Scientist: How does a small helical protein grip a site where greasy side chains lie among charged ones? Covering the first is favorable, but covering the second strips away water that needs replacing. The target is a tRNA-binding domain-containing protein: MNRLKERTDYETFQKLDIRIGRIISVDSFPEARKPAYKLKIYFGDDIGILNSSAQITNYKPEDLLGRLVVAVVNFPPKRVANFISQVLVLGSITKDGVKLLSVDEGAVPGDYVA

The starting design is an 85-residue minibinder: SNLTKEEMTKLIRKELYKIVLILEEAGGKLSDEEIAELVEQIKTRYPKFPNKEEVGAKLIELEKKLKKGEITAKQARKEVVKILQ

The two are predicted to dock like this:
Amino acid sequence: MNRLKERTDYETFQKLDIRIGRIISVDSFPEARKPAYKLKIYFGDDIGILNSSAQITNYKPEDLLGRLVVAVVNFPPKRVANFISQVLVLGSITKDGVKLLSVDEGAVPGDYVA
Amino acid sequence: SNLTKEEMTKLIRKELYKIVLILEEAGGKLSDEEIAELVEQIKTRYPKFPNKEEVGAKLIELEKKLKKGEITAKQARKEVVKILQ
């Protein structure tokens, strides 16, 4: 059972930099201990292209390429095997794997998420 | 997979449209090698992908034109689709 986390505040939420990005590269990641892809994600001209290691092999690469995703972009970089992951791609944690968050048409890379 | 030629071409066209969108949107931030890799990933999924080397070279050329504002994404998509025919 997933209990409600302790109450927090809006100021704490605002410390997360959450953006819309577009997946522009999906590569295999055989060096990862758990099945994962290496992603390049474009977040607009100000941020540019950032890398992510994402355990979303429940998706086919062709269904990921060009997809808009929701990601946290301001965590410290994390080393995963021989790869530096810079962003956390957000999704629903399910029994069948991670189900990615979607955004309506009209959102563009670099948009803030609140 | 046991796709017909027509089904395969339609799927490849969709992937090429995604690549053109990426090239326009990223504004020249992809290298020639990164563009070629996107085409190679299509080839891995569809080994009978026709004219893959010509498509790669065209996309590299189109990226430079898109960056300079010399063509639109719509024009670029038309040029790439012609190679599949």
């Amino acid at each position: 059972m997933n209990r409600l986390k302790e109450r927090t505040d809006y100021e704490t939420f605002q410390k997360l930099d959450i953006r819309i990005g577009r997946i522009i590269s999906v590569d295999s990641f055989p060096e990862a201990r758990k099945p994962a892809y290496k992603l390049k994600i474009y977040f607009g001209d100000d941020i540019g292209i950032l890398n992510s290691s994402a355990q979303i092999t429940n998706y086919k690469p062709e269904d990921l390429l060009g997809r808009l995703v929701v990601a946290v972009v301001n965590f410290p970089p994390k080393r995963v095997a021989n790869f530096i992951s810079q962003v956390l791609v957000l999704g629903s944690i399910t029994k069948d794997g991670v189900k990615l968050l979607s955004v309506d048409e009209g959102a563009v890379p670099g948009d803030y998420v609140a | 997979s046991n796709l017909t030629k027509e089904e395969m071409t339609k799927l490849i066209r969709k992937e090429l449209y995604k690549i053109v969108l990426i090239l326009e949107e990223a504004g020249g931030k992809l290298s020639d090698e990164e563009i070629a890799e996107l085409v190679e990933q299509i080839k891995t999924r569809y080994p009978k992908f026709p004219n893959k080397e010509e498509v790669g070279a065209k996309l590299i050329e189109l990226e430079k034109k898109l960056k300079k504002g010399e063509i639109t994404a719509k024009q670029a998509r038309k040029e790439v689709v012609k190679i599949l025919q």

Colleague: It has to match both shape and charge, here using its first two helices. All the structures and binding effects we discuss are predictions from modelled interfaces, not measurements.

Scientist: The first trial swaps the binder's glutamate 37 to asparagine and lysine 78 to glutamate. Glu37, in helix 2, sits near target Asp27; Lys78, in helix 4, has no lasting target contact. Does the variant gain or lose predicted affinity?

Colleague: It gains predicted affinity, and both swaps carry forward. Asn37 hydrogen-bonds to target Asp27, while Glu78 stays off the interface. Replacing repulsion with a hydrogen bond probably helps, though neither swap is tested alone.

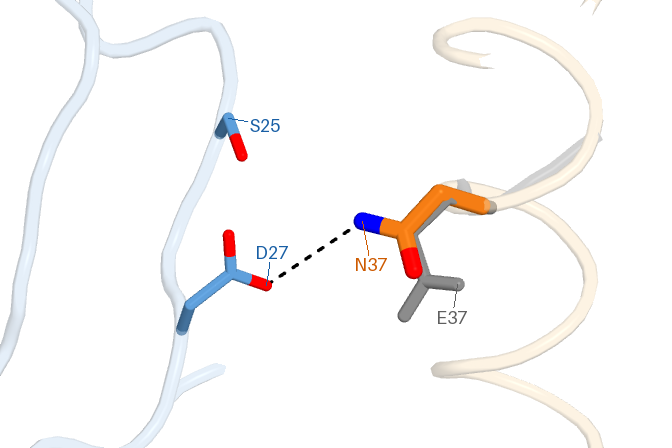
Glutamate 37 to asparagine beside target Ser25 and Asp27, with the old side chain gray, the new one orange and target residues blue. The close-ups each come from a single predicted structure, whose polar contacts are dashed; the text goes by what most predictions agree on, which may be fewer bonds.

Scientist: In helix 2, Gln41 hydrogen-bonds to the target's Asp27 and Val26 backbone, and Arg45 forms a salt bridge with target Glu62. Does modelled binding survive glutamine 41 to lysine and arginine 45 to lysine intact?

Colleague: No, it is predicted to weaken, and no reliable bound arrangement emerges. Lysine may be a poor substitute because it lacks both glutamine's hydrogen-bond acceptor and arginine's broad charged tip.

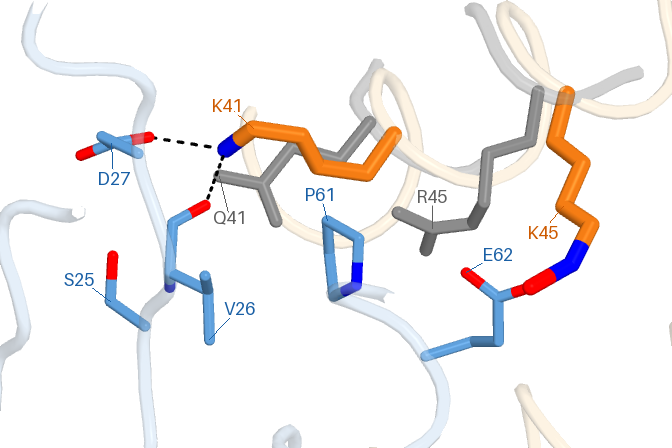
Glutamine 41 and arginine 45 to lysines, near target Val26, Asp27 and Glu62.

Scientist: In helix 1, Ala26 rests against target Tyr42, while Gly27 has no regular partner. Is predicted binding enhanced by alanine 26 to glutamine with glycine 27 to proline?

Colleague: No, it is greatly diminished in the prediction, with the binder's placement uncertain. Glutamine could crowd the tyrosine, or proline could distort the helix.

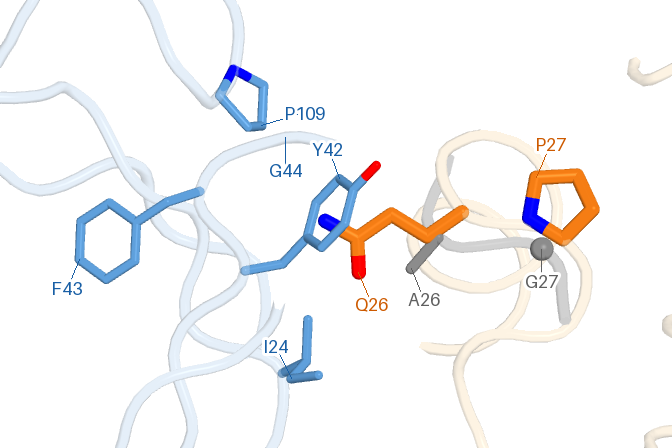
Alanine 26 to glutamine and glycine 27 to proline, overlaid on the earlier pose near target Tyr42.

Scientist: Glu34, in helix 2, pairs with target Lys40. Could you check whether glutamate 34 to leucine makes a stronger predicted partner than the best design so far?

Colleague: It makes a much weaker predicted partner. Losing the salt bridge may matter in this design, but there is no dependable structure to confirm that.

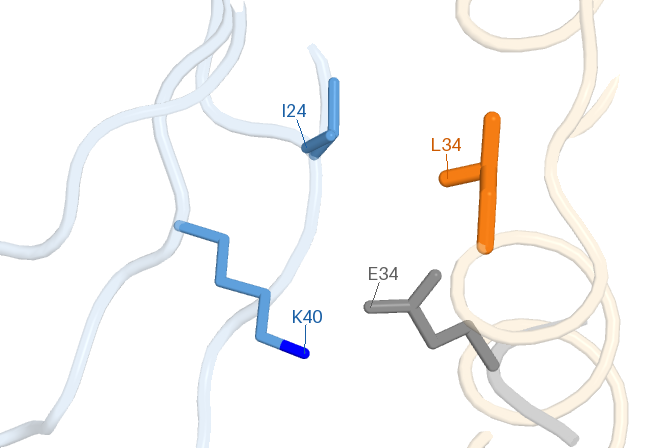
Glutamate 34 to leucine, overlaid on the earlier pose near target Ile24 and Lys40.

Scientist: Glu25, in helix 1, lies against target Arg22, Tyr42 and Pro109, pairing with the arginine's charge; binder Ala26 shares that tyrosine. Is glutamate 25 to methionine with alanine 26 to phenylalanine expected to tighten binding?

Colleague: No, computed binding is far weaker, and the new contacts are unclear. The pair removes a salt bridge and adds a ring where space may be short.

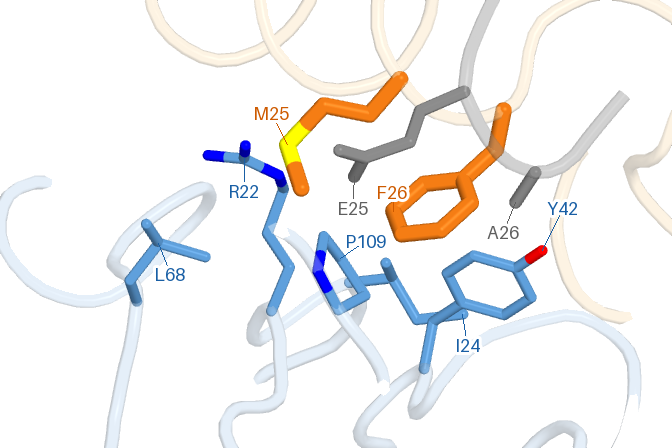
Glutamate 25 to methionine and alanine 26 to phenylalanine, overlaid on the earlier pose near target Arg22 and Tyr42.

Scientist: Lys29, in helix 1, touches target Asp45; Glu63, in helix 3, makes no persistent contact. Does predicted affinity rise or fall with lysine 29 to leucine and glutamate 63 to leucine?

Colleague: Predicted affinity rises sharply, making this the best design so far. Leu29 nestles against target Tyr42 and Ile49, while Leu63 remains off the interface. Binder Glu15 and Leu38 also gain packing against target Glu62 and Leu65, respectively. Covering a hydrophobic patch is a plausible reason, though Leu63 could contribute through the fold.

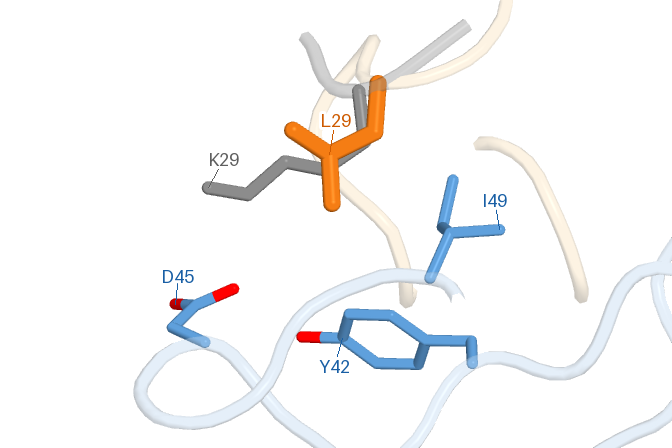
Lysine 29 to leucine beside target Tyr42, Asp45 and Ile49.

Scientist: Binder Glu34 and Arg45 still pair with target Lys40 and Glu62. Does modelled binding withstand glutamate 34 to leucine plus arginine 45 to phenylalanine?

Colleague: No, it is predicted to weaken greatly. Leu34 only grazes target Ile24 and Ser25, and Phe45 lies against target Pro61 and Glu62. Binder Asn37 loses its hydrogen bond. New backbone hydrogen bonds involving helix 1 apparently cannot offset that and the missing salt bridges.

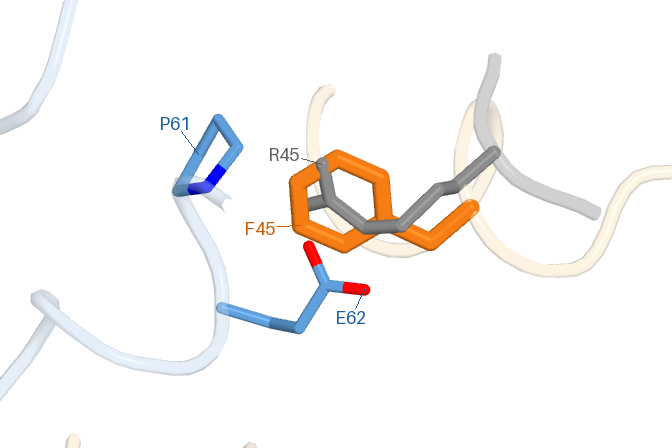
Arginine 45 to phenylalanine beside target Pro61 and Glu62.

Scientist: With Glu34 bridging to target Lys40 and Asn37 bonded to target Asp27, does glutamate 34 to glutamine plus asparagine 37 to lysine enhance predicted binding?

Colleague: No, predicted binding is essentially unaltered, so neither is kept. Gln34 merely brushes target Ile24 and Ser25, while Lys37 pairs with target Asp27. The salt bridge gained may balance the one lost.

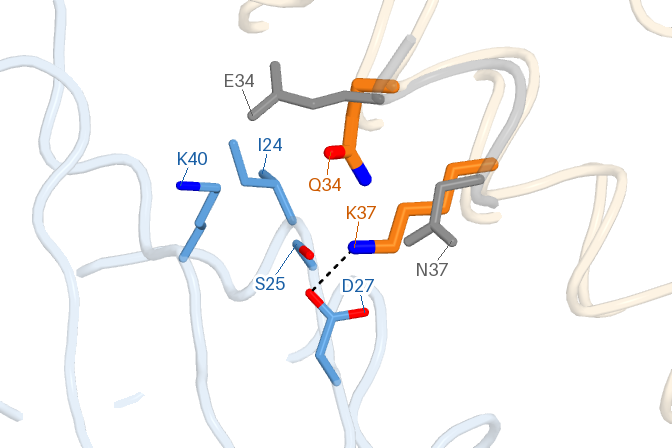
Glutamate 34 to glutamine and asparagine 37 to lysine, near target Asp27 and Lys40.

Scientist: Ile22, in helix 1, sits against target Ile24, Leu65 and Gly66, and Gln41 bonds to target Val26 and Asp27. Would isoleucine 22 to leucine with glutamine 41 to phenylalanine give a stronger modelled partner?

Colleague: No, a far weaker one is predicted, without a trustworthy pose. Phenylalanine cannot make glutamine's side-chain hydrogen bonds, and leucine branches differently from isoleucine; either could be responsible.

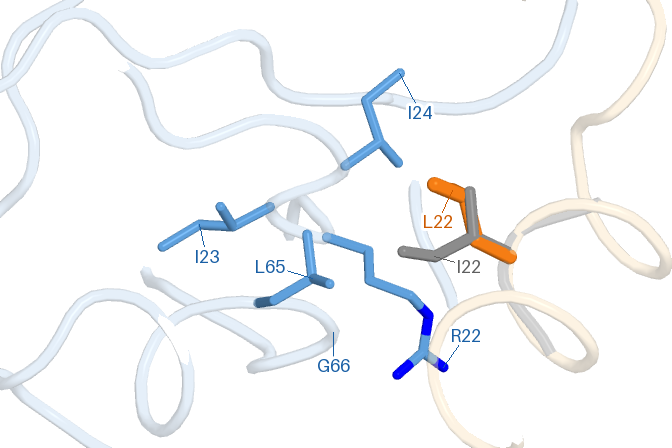
Isoleucine 22 to leucine, overlaid on the earlier pose near target Ile24, Leu65 and Gly66.

Scientist: This trial repeats glutamate 34 to leucine alone, removing the salt bridge to target Lys40. Is the variant computed to bind more tightly than the best design so far?

Colleague: Yes, tighter binding is predicted, and the swap stays. Leu34 leans on target Lys40, plausibly its hydrocarbon stem, while binder Glu15 loses its packing. The same swap was very costly before Leu29 and Leu63 arrived, so its value seems to depend on them. This also points to Phe45 as the liability when it accompanied Leu34.

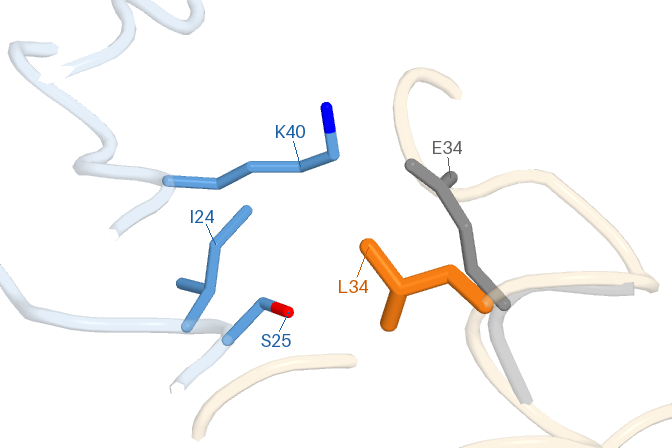
Glutamate 34 to leucine beside target Ile24, Ser25 and Lys40.

Scientist: Ile22 touches target Ile24 and Leu65; Asn37 bonds to target Asp27. Does isoleucine 22 to phenylalanine with asparagine 37 to lysine gain or lose computed affinity?

Colleague: It loses a great deal of computed affinity, and its docking is uncertain. Lys37 was tolerated in another pairing, so I suspect the ring is too bulky.

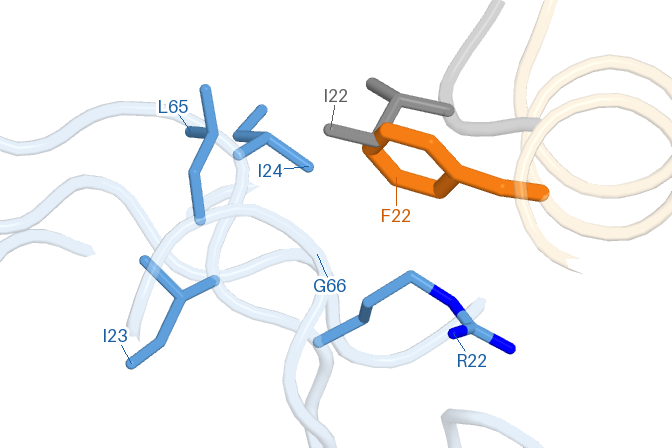
Isoleucine 22 to phenylalanine near target Ile24 and Leu65.

Scientist: Glu15, in helix 1, skims target Glu62 and Leu65, and Leu34 meets target Lys40. Does predicted binding survive glutamate 15 to glutamine and leucine 34 to proline?

Colleague: No, predicted binding drops steeply. Gln15 contacts target Glu62, but Pro34 has no steady partner. Binder Asn37 and Gln41 lose their hydrogen bonds, and Arg45 approaches the target's like-charged Lys60. Proline probably disturbs helix 2.

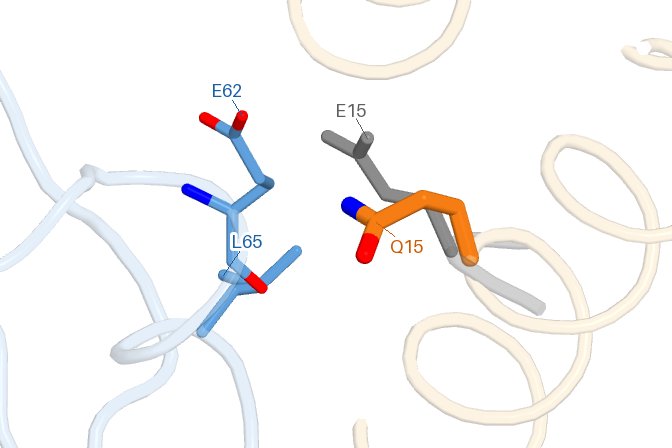
Glutamate 15 to glutamine beside target Glu62 and Leu65.

Scientist: Lys18, in helix 1, hydrogen-bonds to the backbone of target Glu62 and Leu65, and Ala26 meets target Tyr42. Do lysine 18 to asparagine and alanine 26 to isoleucine enhance modelled binding?

Colleague: No, modelled binding is much diminished. Asn18 keeps only the Leu65 bond, and Ile26 still meets the tyrosine. Binder Lys14 gains a salt bridge to target Asp63, but Leu29 and Arg45 lose packing against target Ile49 and Glu62. Shorter reach at 18 or extra bulk at 26 may shift the binder.

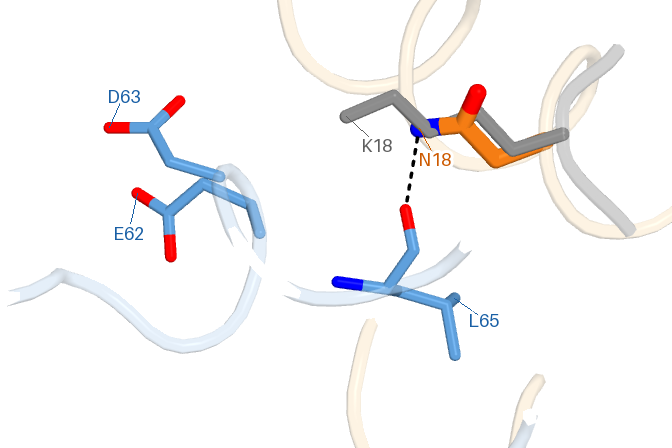
Lysine 18 to asparagine beside target Glu62, Asp63 and Leu65.

Scientist: Glu15 lightly touches target Glu62 and Leu65, while Arg45 pairs with that glutamate. Could glutamate 15 to valine with arginine 45 to methionine make a stronger predicted partner?

Colleague: No, a weaker one is predicted. Val15 stays marginal, and Met45 touches target Glu62 without a salt bridge, the likeliest cost. Binder Ile19 gains contact with target Leu65, while Leu34 leaves target Lys40.

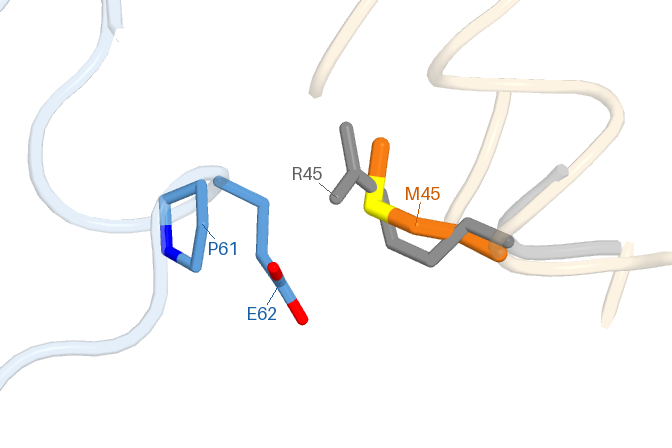
Arginine 45 to methionine beside target Pro61 and Glu62.

Scientist: Leu29 covers target Tyr42 and Ile49, and Leu30, in the following loop, touches target Ile24. Is tighter binding expected from leucine 29 to phenylalanine with leucine 30 to isoleucine?

Colleague: Yes, it is expected to bind more tightly, and both carry forward. Phe29 spreads across target Tyr42, Asp45, Gly48 and Ile49. Ile30 only skims target Ile24 and Ile49, and Leu34 loses contact with target Lys40. The ring's wider coverage probably outweighs those losses, though its effect isn't isolated.

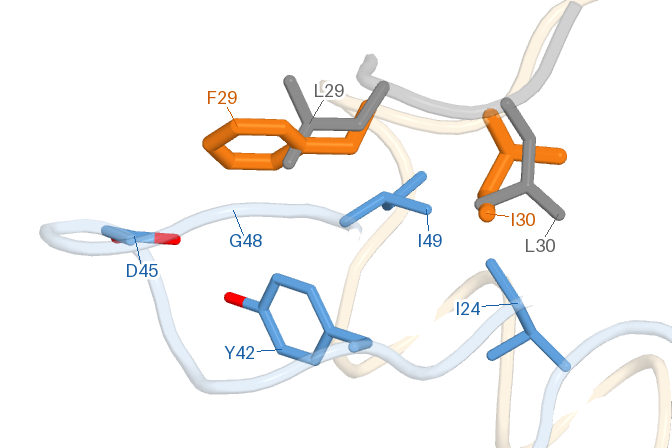
Leucine 29 to phenylalanine and leucine 30 to isoleucine, near target Ile24, Tyr42 and Ile49.

Scientist: Lys18 now bonds to the backbone of target Glu62, while Ile30 hardly reaches the target. Do lysine 18 to isoleucine and isoleucine 30 to lysine raise or lower predicted affinity?

Colleague: They lower predicted affinity greatly, leaving the complex ill defined. Isoleucine cannot supply that hydrogen bond, and Lys30 may bring charge too near hydrophobic surface.

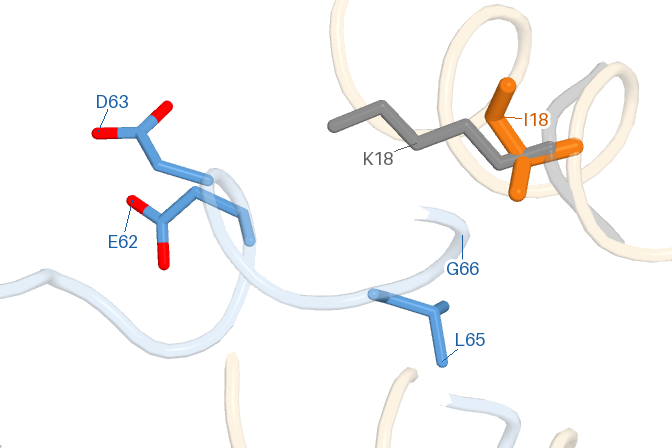
Lysine 18 to isoleucine near target Glu62 and Leu65.

Scientist: Leu38, in helix 2, rests on target Leu65, which Glu15 also grazes. Does computed binding hold up under glutamate 15 to glutamine and leucine 38 to lysine?

Colleague: No, computed binding weakens. Yet Gln15 hydrogen-bonds to the target's Glu62 backbone, and Lys38 bonds to target Ser25 and pairs with Asp27. Polar contacts compete with water, so they may not repay the loss of leucine's packing.

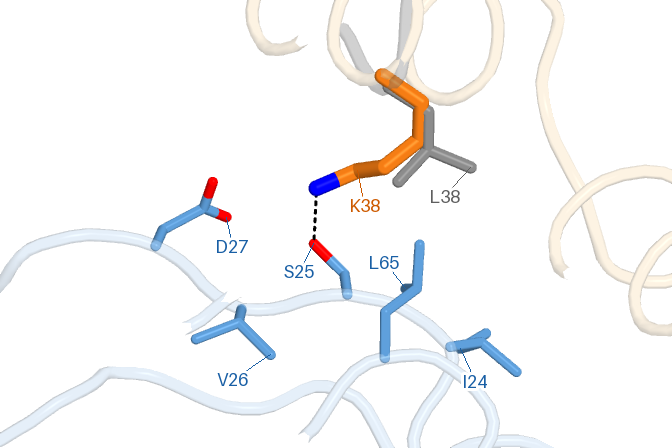
Leucine 38 to lysine beside target Ser25, Asp27 and Leu65.

Scientist: Ile22 covers target Ile24 and Leu65, and Glu25 pairs with target Arg22. Is predicted binding enhanced by isoleucine 22 to proline with glutamate 25 to tyrosine?

Colleague: No, it is severely diminished in the prediction, with no convincing placement. Proline likely disrupts helix 1, and tyrosine forfeits the salt bridge.

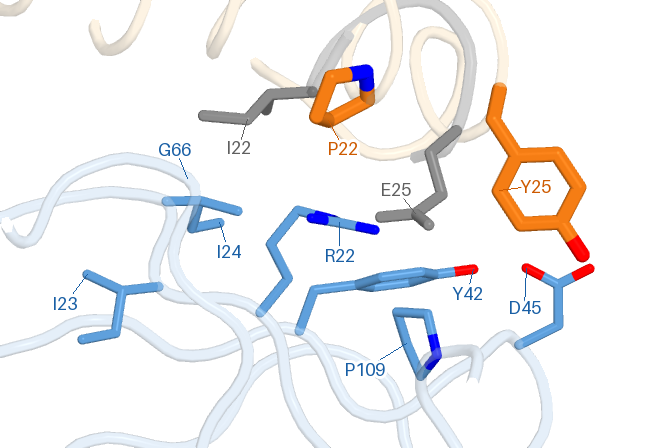
Isoleucine 22 to proline and glutamate 25 to tyrosine, overlaid on the earlier pose near target Arg22, Ile24 and Tyr42.

Scientist: Ala26 touches target Tyr42, and Arg45 bridges to target Glu62. Do alanine 26 to valine and arginine 45 to alanine give a stronger modelled partner?

Colleague: No, a much weaker modelled partner. Val26 still touches the tyrosine, and binder Glu15 gains contact with target Glu62, but Ala45 no longer reaches the target. The missing salt bridge probably matters, and valine's branching may add strain.

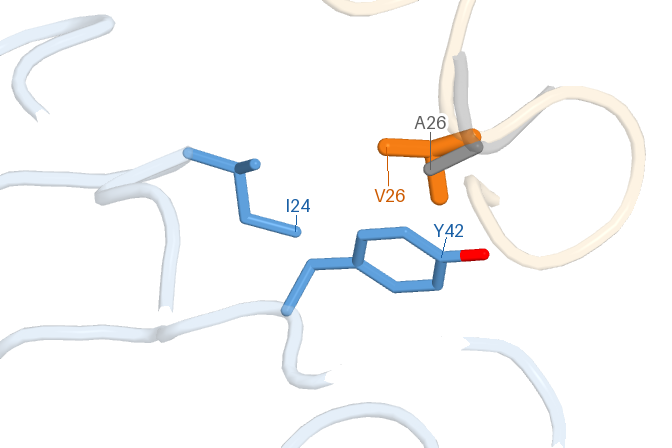
Alanine 26 to valine beside target Ile24 and Tyr42.

Scientist: Which design comes out best overall?

Colleague: The one carrying Phe29, Ile30, Leu34, Asn37, Leu63 and Glu78. Its interface is confidently modelled, and it is predicted to bind far better than the start: SNLTKEEMTKLIRKELYKIVLILEEAGGFISDELIANLVEQIKTRYPKFPNKEEVGAKLIELLKKLKKGEITAKQAREEVVKILQ

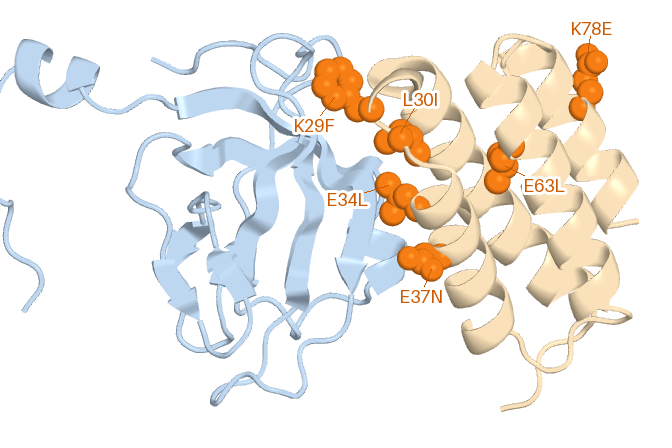
The whole final complex, with the target pale blue, the binder pale orange and side chains that differ from the start as orange spheres.

Scientist: So what does this target want from a binder?

Colleague: The predictions favor hydrophobic coverage flanked by matched polar contacts. Binder Ile22, Leu34 and Leu38 cover the target's Ile24 and Leu65 between them. A large nonpolar residue at binder position 29 suits target Tyr42 and Ile49, with little Ala26 alongside.

Around that patch, they favor an acid at binder position 25 for target Arg22, with binder Leu21 packing beside it. They also favor lysine at 18 and arginine at 45 for the backbone and charge of target Glu62, and glutamine at 41 for target Val26 and Asp27.

They disfavor prolines in the contacting helices, an acid facing target Asp27, charge at binder position 38, extra bulk at 22 or 26, and losing Arg45. Most of that is inferred from paired swaps, and position 34 shows that the same side chain can help or hurt depending on the rest of the binder.